# Nanobody mutations against a MORN repeat protein

An isoleucine on a target loop marks this site, drawing together the starting nanobody's framework and its binding loops (CDRs). The target is a MORN repeat variant from Bacteroidota. All structures, and every judgment that binding rises, falls or holds, are computed rather than measured.

Target sequence: MKSPILLIASLVLFITGCSSNTTKEFIAGTYVSEDSSNYSMASDTLEIEESTDNNYFIHRKTGFRLIRNGKKGKRQYETEEWKALYDTSTKSLMEISKGKIITFYPKENKLAVGKREYKKIN

Starting nanobody: QWQLVESGGGLVQAGGSLRLSCTASGFPGTVPFMGWYRQTAGNEREWVAFIAEDDRTIYADSVKGRFTISRDNAKNTVYLQMNSLKPEDTAVYYCAAKTKSSQGFSWGQGTPVTVSS

Structure prediction before any mutation:
């Protein structure tokens, strides 16, 4: 049964290829941002799920490990829970606790929170 | 340039009501997003209520059904009607506002609310 993964990928490609013009249909999903340098590796994951009344829940998981002399250190994790409101006029999410703006770029398969970009993986 | 001025705080007995006001002075046009937050000593500010440009309102679970947010766009003023007040509502209440493009809130100076039993 190797076809289920291909079917899921085909369904996602079909949806993103045929109807990716609507920001609302793009929002839900999992988004990742990974950074590395000579001294650190960092990962940041946003899992966005739709609720009622144009509300969204965002489950954030951040991971971090130091790199010393080319060797990876122990991975450390933090989690956050955000609540956000969809703004129809700007087609963006406004995170309620801190007032962050989350902007979506469906054609580029990504979102941005300020200057940080996250690529959609599913 | 522009600033938020809160008023309406004070001392009230449990079960009582207060109405907070916040005016955005000096803002060119209508402020699109306004809300109320509160803070107790030693804790981070907590969201209470928010009103969007289209008058869509949302409330924290702890105040839903007791508090009502509203606004008057002609005055650039947001109100928080607080009914059935409880001692745990005691806090400094802050008005918050933002534009559609800002990455955070502008804050007022705060108005203290004390609810005694």

Numbering is sequential along each chain, without an antibody scheme. Each variant is made from, and compared with, the parent sequence, meaning the best design so far.

## Variant 1

Which direction does binding move with p.Phe33Arg/p.Ile58Ala/p.Gln103Trp?

Result: Sharply downward, by prediction. In the parent, binder Phe33 (CDR1) rests against target Asp87, binder Ile58 (CDR2) meets target Ile96, and binder Gln103 (CDR3) hydrogen-bonds to the backbone of target Ile101. The variant has no reliable pose, and no single mutation can be blamed.

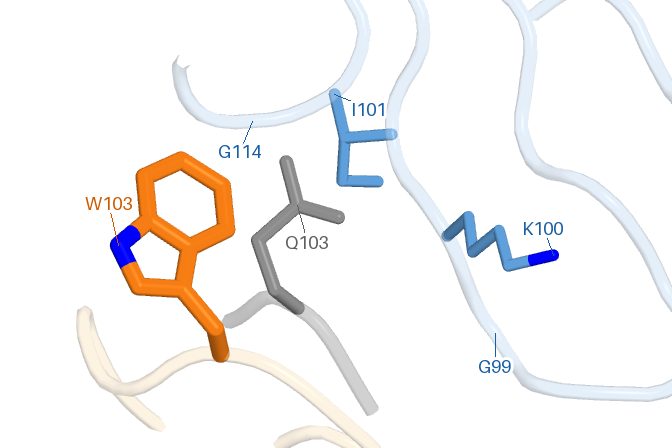
Binder p.Gln103Trp laid onto the parent's pose near target Gly99 and Ile101, with the old side chain gray, the new one orange and target residues blue. Only one of the repeated predictions is pictured each time, with dashes for its possible hydrogen bonds; some don't hold up in repeat predictions, and the text doesn't count them.

## Variant 2

Is the p.Lys98Gly variant a weaker or stronger partner for the target?

Result: Much weaker, as modelled. Binder Lys98 in CDR3 lies against target Met94 and Gly99. Glycine removes that side chain, and no convincing complex forms, suggesting that this parent relies on the lysine's packing.

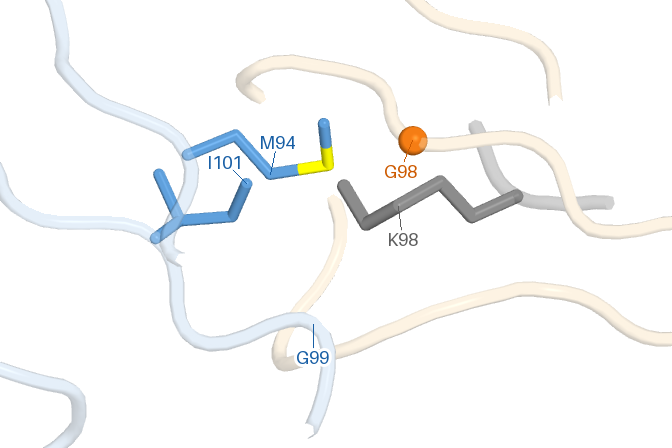
Binder p.Lys98Gly beside target Met94, Gly99 and Ile101.

## Variant 3

Does p.Lys100Leu affect how the nanobody binds?

Result: Yes, predicted binding improves greatly, and this becomes the parent sequence. Binder Lys100 in CDR3 hydrogen-bonds to target Ser89 and touches Thr90; leucine trades that bond for packing against target Ile101, a nonpolar neighbor that probably suits it better.

The pose shifts, bringing binder Pro32 onto target Thr90 and binder Phe33 onto target Leu85 and Ile101. This packing apparently outweighs the hydrogen bonds that binder Gln103 and Gly104 lose to the target backbone.

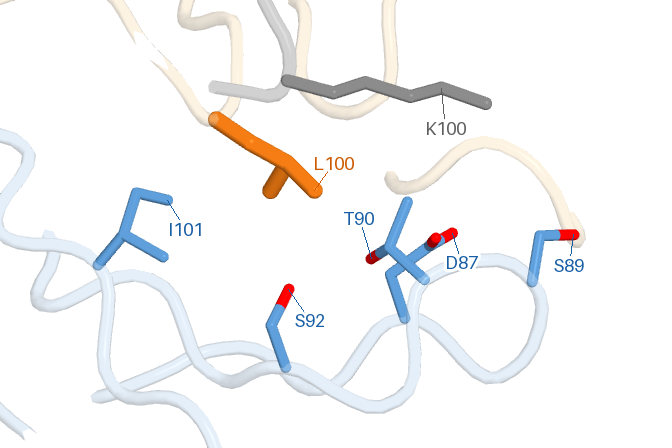
Binder p.Lys100Leu beside target Ser89, Thr90 and Ile101.

## Variant 4

Does p.Phe33Asn/p.Asp54Leu/p.Arg56Asn undermine what the parent sequence does well?

Result: Yes, predicted binding suffers badly. Binder Asn33 keeps only target Met94 from phenylalanine's broad footprint. In CDR2, Leu54 loses aspartate's hydrogen bonds to target Thr88, while Asn56 bonds to target Asp53 and Asn55 instead of Asn54 and Tyr86. The shifted pose gains a salt bridge from binder Lys98 to target Asp87, evidently too little compensation.

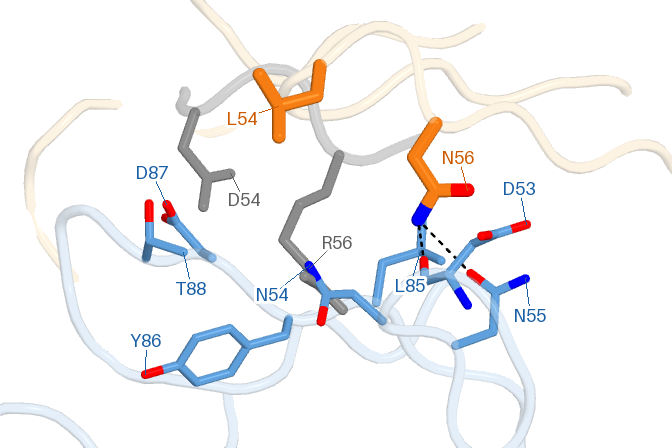
Binder p.Asp54Leu/p.Arg56Asn beside target Asp53, Asn55, Tyr86 and Thr88.

## Variant 5

How does p.Lys98Trp change affinity for the target?

Result: It is expected to lower it steeply. Binder Lys98 fits against target Met94, Gly99 and Ile101, whereas the tryptophan variant cannot be placed reliably. A rigid double ring may be too bulky here.

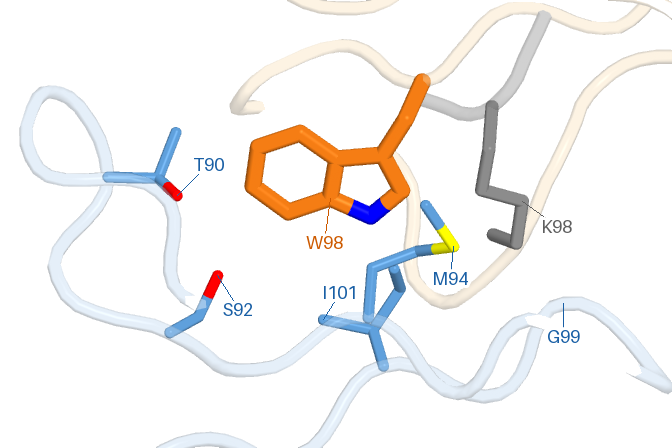
Binder p.Lys98Trp beside target Met94, Gly99 and Ile101.

## Variant 6

Does p.Phe105Glu make the binder–target association less stable?

Result: Yes, far less stable in the model. Binder Phe105 in CDR3 covers target Met94, Lys98 and Gly99. With glutamate the docking is uncertain; a charged carboxylate probably cannot replace the ring's nonpolar surface, even near a lysine.

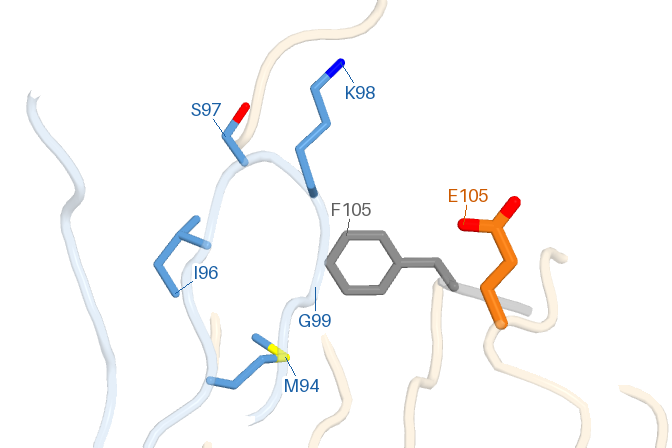
Binder p.Phe105Glu laid onto the parent's pose near target Met94, Lys98 and Gly99.

## Variant 7

Which way does binding move with p.Asp54Glu?

Result: Far downward, the prediction says. Binder Asp54 hydrogen-bonds to both the side chain and backbone of target Thr88, despite the like charge of target Asp87 nearby. Glutamate holds no lasting contact. Since the charge is unchanged, its extra length probably spoils the bonding geometry.

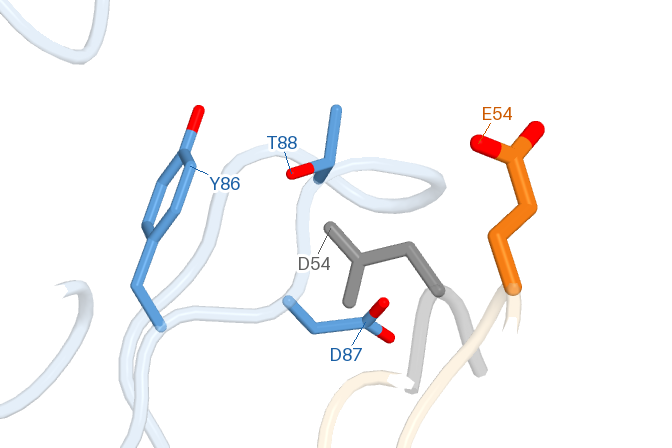
Binder p.Asp54Glu beside target Tyr86, Asp87 and Thr88.

## Variant 8

Does p.Arg56Tyr/p.Ile58Asn/p.Lys98Tyr make a weaker or stronger partner?

Result: A much weaker one is predicted. In the parent, binder Arg56 bonds to the target backbone at Asn54 and Tyr86, binder Ile58 contacts target Asn55, Leu85 and Ile96, and binder Lys98 meets target Met94. No trustworthy pose emerges to show which disturbance matters most.

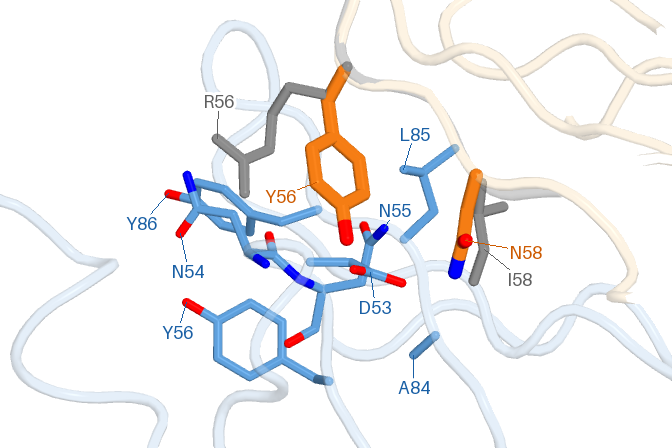
Binder p.Arg56Tyr/p.Ile58Asn laid onto the parent's pose near target Asn54, Asn55, Leu85 and Tyr86.

## Variant 9

Can you tell whether p.Ile58Trp affects binding?

Result: It seems to: computed binding weakens greatly. Tryptophan keeps isoleucine's contact with target Leu85 but loses Asn55 and Ile96. The binder shifts, separating its Pro32 from target Thr90 and its Phe33 from target Ile101. The larger side chain plausibly pushes the interface out of alignment.

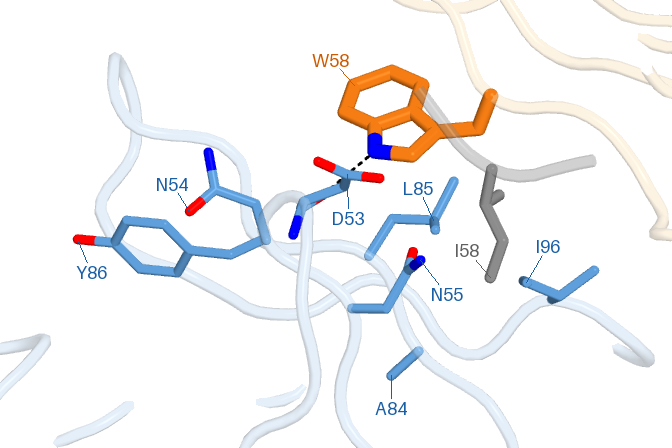
Binder p.Ile58Trp beside target Asn55, Leu85 and Ile96.

## Variant 10

Does p.Ile51Val/p.Ala52Arg/p.Glu53His undercut the parent sequence's strengths?

Result: Yes, severely, by prediction. In the parent's CDR2, Ile51 only grazes target Leu85, Ala52 nestles against target Leu85 and Asp87, and the Glu53 backbone bonds to target Asp87. The variant finds no dependable placement. Crowding by arginine is a possible cause, though it is not tested alone.

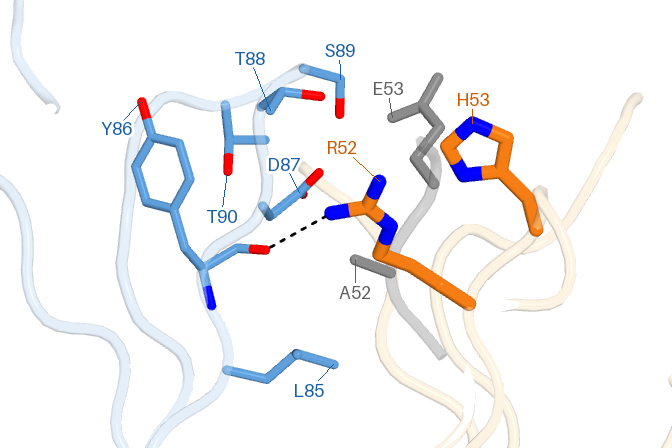
Binder p.Ala52Arg/p.Glu53His beside target Leu85, Asp87 and Ser89.

## Variant 11

What does p.Phe33Leu/p.Lys98Tyr/p.Phe105Tyr do to affinity?

Result: Predicted affinity drops sharply. The original binder side chains all converge on target Met94, so replacing them together may disrupt the packing around it. The new pose is too uncertain to separate their effects.

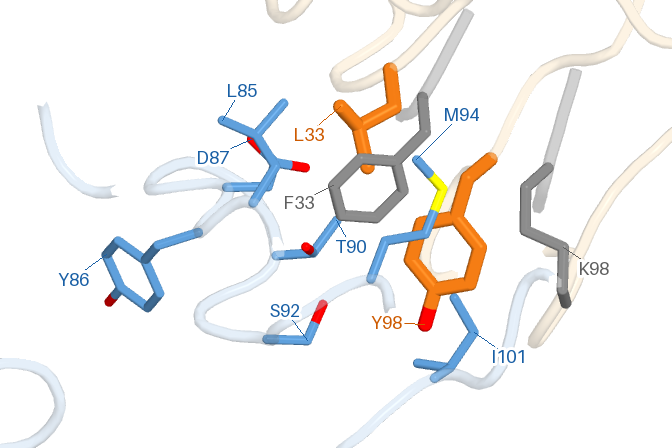
Binder p.Phe33Leu/p.Lys98Tyr beside target Leu85, Met94 and Ile101.

## Variant 12

Does p.Phe33Leu alone make the association less stable?

Result: Yes, modelled stability falls a long way. Binder Phe33 spans target Leu85, Asp87, Met94 and Ile101, and leucine yields no well-defined complex. Being hydrophobic seems insufficient: this patch probably needs the broad, flat ring.

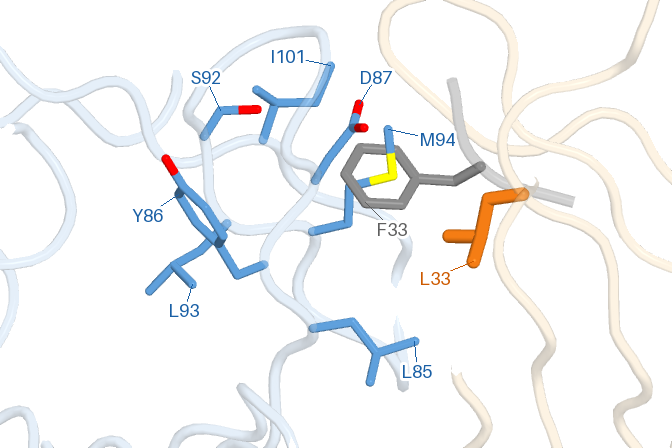
Binder p.Phe33Leu beside target Leu85, Asp87, Met94 and Ile101.

## Variant 13

In which direction does p.Glu53Ser move binding?

Result: Upward, as computed, and the mutation joins the parent sequence. Binder Glu53 places a negative charge near target Asp87. Serine keeps the backbone hydrogen bond to that residue and adds side-chain bonds to target Asp87 and Ser89. The gain likely comes from exchanging repulsion for a small hydrogen-bond donor.

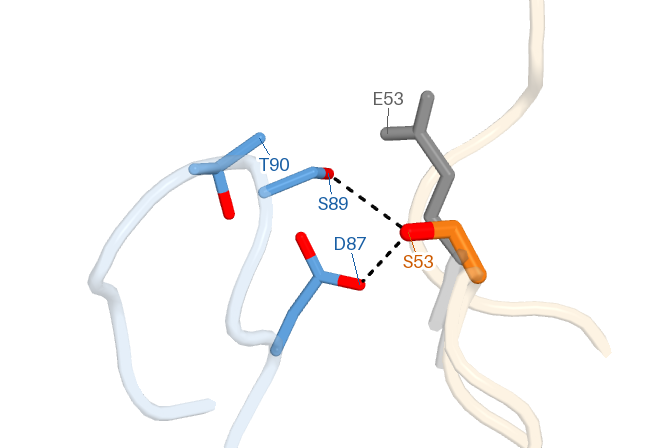
Binder p.Glu53Ser beside target Asp87, Ser89 and Thr90.

## Variant 14

Is the p.Phe33Pro/p.Ala52Gly/p.Ile58Glu variant a weaker or stronger partner?

Result: Far weaker, the model suggests. Each replaced binder residue touches target Leu85 in the parent. Removing the aromatic ring and the methyl group while adding a charge probably leaves that leucine poorly matched, though there is no credible pose to confirm it.

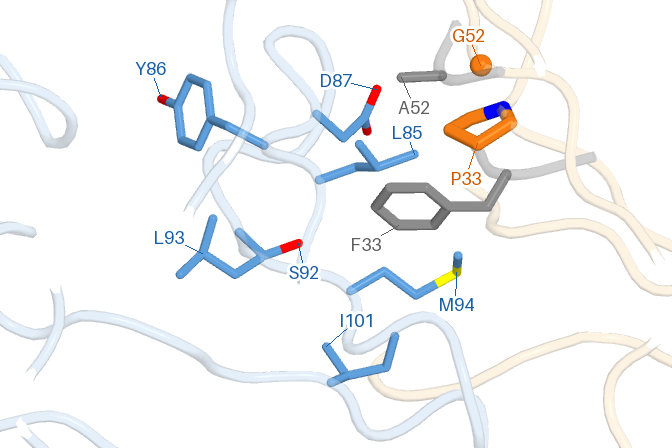
Binder p.Phe33Pro/p.Ala52Gly beside target Leu85, Asp87 and Met94.

## Variant 15

Does p.Gly104Ser have any effect on binding?

Result: It doesn't appear to; predicted binding is about level, and the parent sequence stays. Binder Gly104 in CDR3 merely brushes target Lys98, and serine makes no persistent contact, so little seems to be at stake.

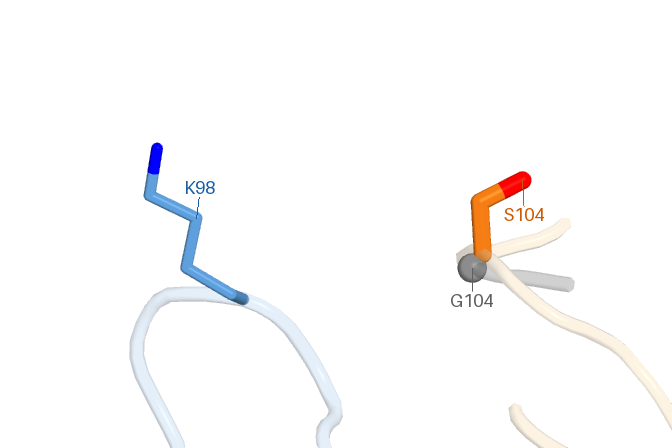
Binder p.Gly104Ser beside target Lys98.

## Variant 16

Does p.Ile51Met/p.Arg56Leu/p.Thr57Tyr undermine the parent sequence's fit?

Result: Yes, computed binding is much poorer. Binder Leu56 lies against target Asn54 and Tyr86 but lacks arginine's hydrogen bond to the former's backbone. Binder position 51 still skims target Leu85, and position 57 keeps its backbone bond to target Asn55. These modest differences do not explain so large a loss.

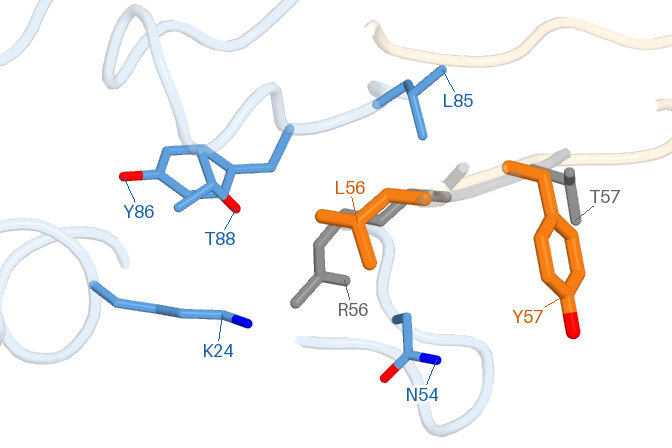
Binder p.Arg56Leu/p.Thr57Tyr beside target Lys24, Asn54 and Tyr86.

## Variant 17

How does p.Ala52Ser/p.Lys98Gly/p.Leu100Lys change affinity?

Result: Expected affinity is roughly unchanged, and the parent sequence is retained. Binder Ser52 packs as alanine does, Gly98 only grazes target Met94 and Ile101, and binder Lys100 loses leucine's contacts. Meanwhile, binder Phe33 gains target Tyr86 and Leu93. That may compensate, but the contacts do not fully explain the contrast with variants 2 and 3. A mutation's effect can depend on the surrounding sequence.

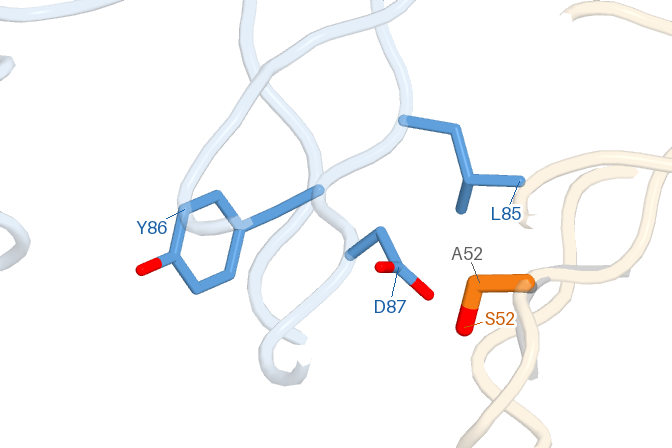
Binder p.Ala52Ser beside target Leu85, Tyr86 and Asp87.

## Variant 18

Does p.Phe50Val/p.Asp55Gly/p.Arg56Ser make the association less stable?

Result: No, it is predicted to become more stable, and these CDR2 mutations are kept. Binder Val50 retains target Ile96 and exchanges Met94 for Leu85. Binder Ser56 hydrogen-bonds to target Asn54 without arginine's positive charge near target Lys24. Binder position 55 has no stable contact either way.

Elsewhere, binder Trp47 gains target Lys83, the backbone bond to target Asp87 passes from binder Ser53 to Asp54, and that serine loses its bond to target Ser89. Reduced repulsion and rearranged packing may both help, but no one mutation can take the credit.

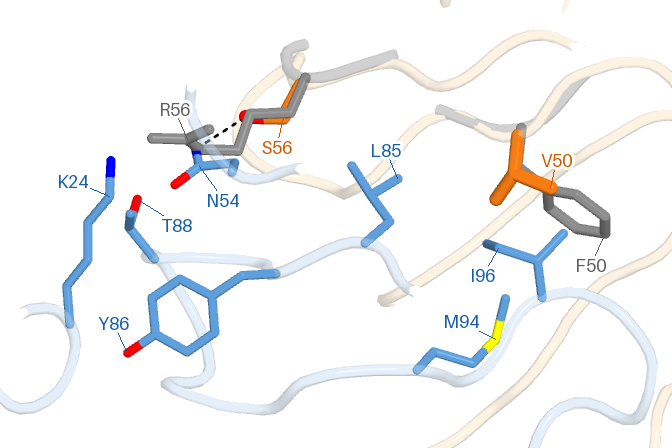
Binder p.Phe50Val/p.Arg56Ser beside target Lys24, Asn54, Leu85 and Ile96.

## What this target wants from a binder

The best design is variant 18, which carries p.Phe50Val/p.Glu53Ser/p.Asp55Gly/p.Arg56Ser/p.Lys100Leu. It is predicted to bind far better than the start, with a confidently modelled interface.

Final sequence: QWQLVESGGGLVQAGGSLRLSCTASGFPGTVPFMGWYRQTAGNEREWVAVIASDGSTIYADSVKGRFTISRDNAKNTVYLQMNSLKPEDTAVYYCAAKTLSSQGFSWGQGTPVTVSS

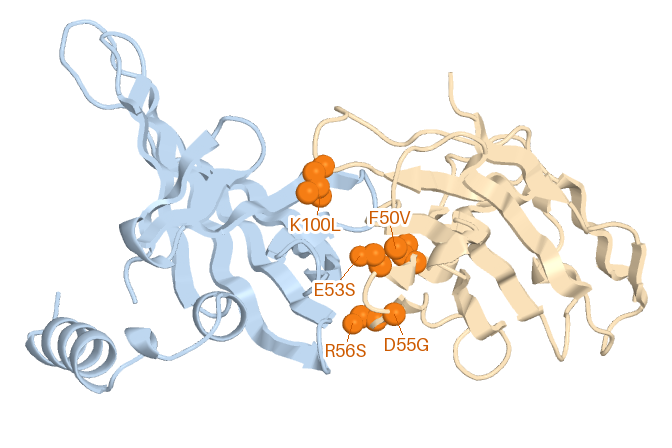
The final complex, with the target pale blue, the binder pale orange and side chains that differ from the start as orange spheres.

The predictions favor well-fitted nonpolar cover for target Leu85, Met94, Ile96 and Ile101. On the binder, that means phenylalanine at 33 and 105, isoleucine at 58 and preferably leucine at 100. The slender binder Lys98 also packs here, although one combination does without both it and Leu100. Framework Tyr37 and Trp47 meet target Ile96, and binder Asp61 forms a salt bridge with target Lys83.

Around target Asp87 and Thr88, the predictions favor short binder side chains: a small residue at 52, serine at 53 and aspartate at 54. Binder Val50 and Ser56 are supported only as part of a combination.

They disfavor tryptophan at binder position 58 or 98, leucine at 33, and glutamate at 53, 54 or 105. At this site, even a conservative substitution can carry a large predicted cost if it alters a side chain's reach or shape.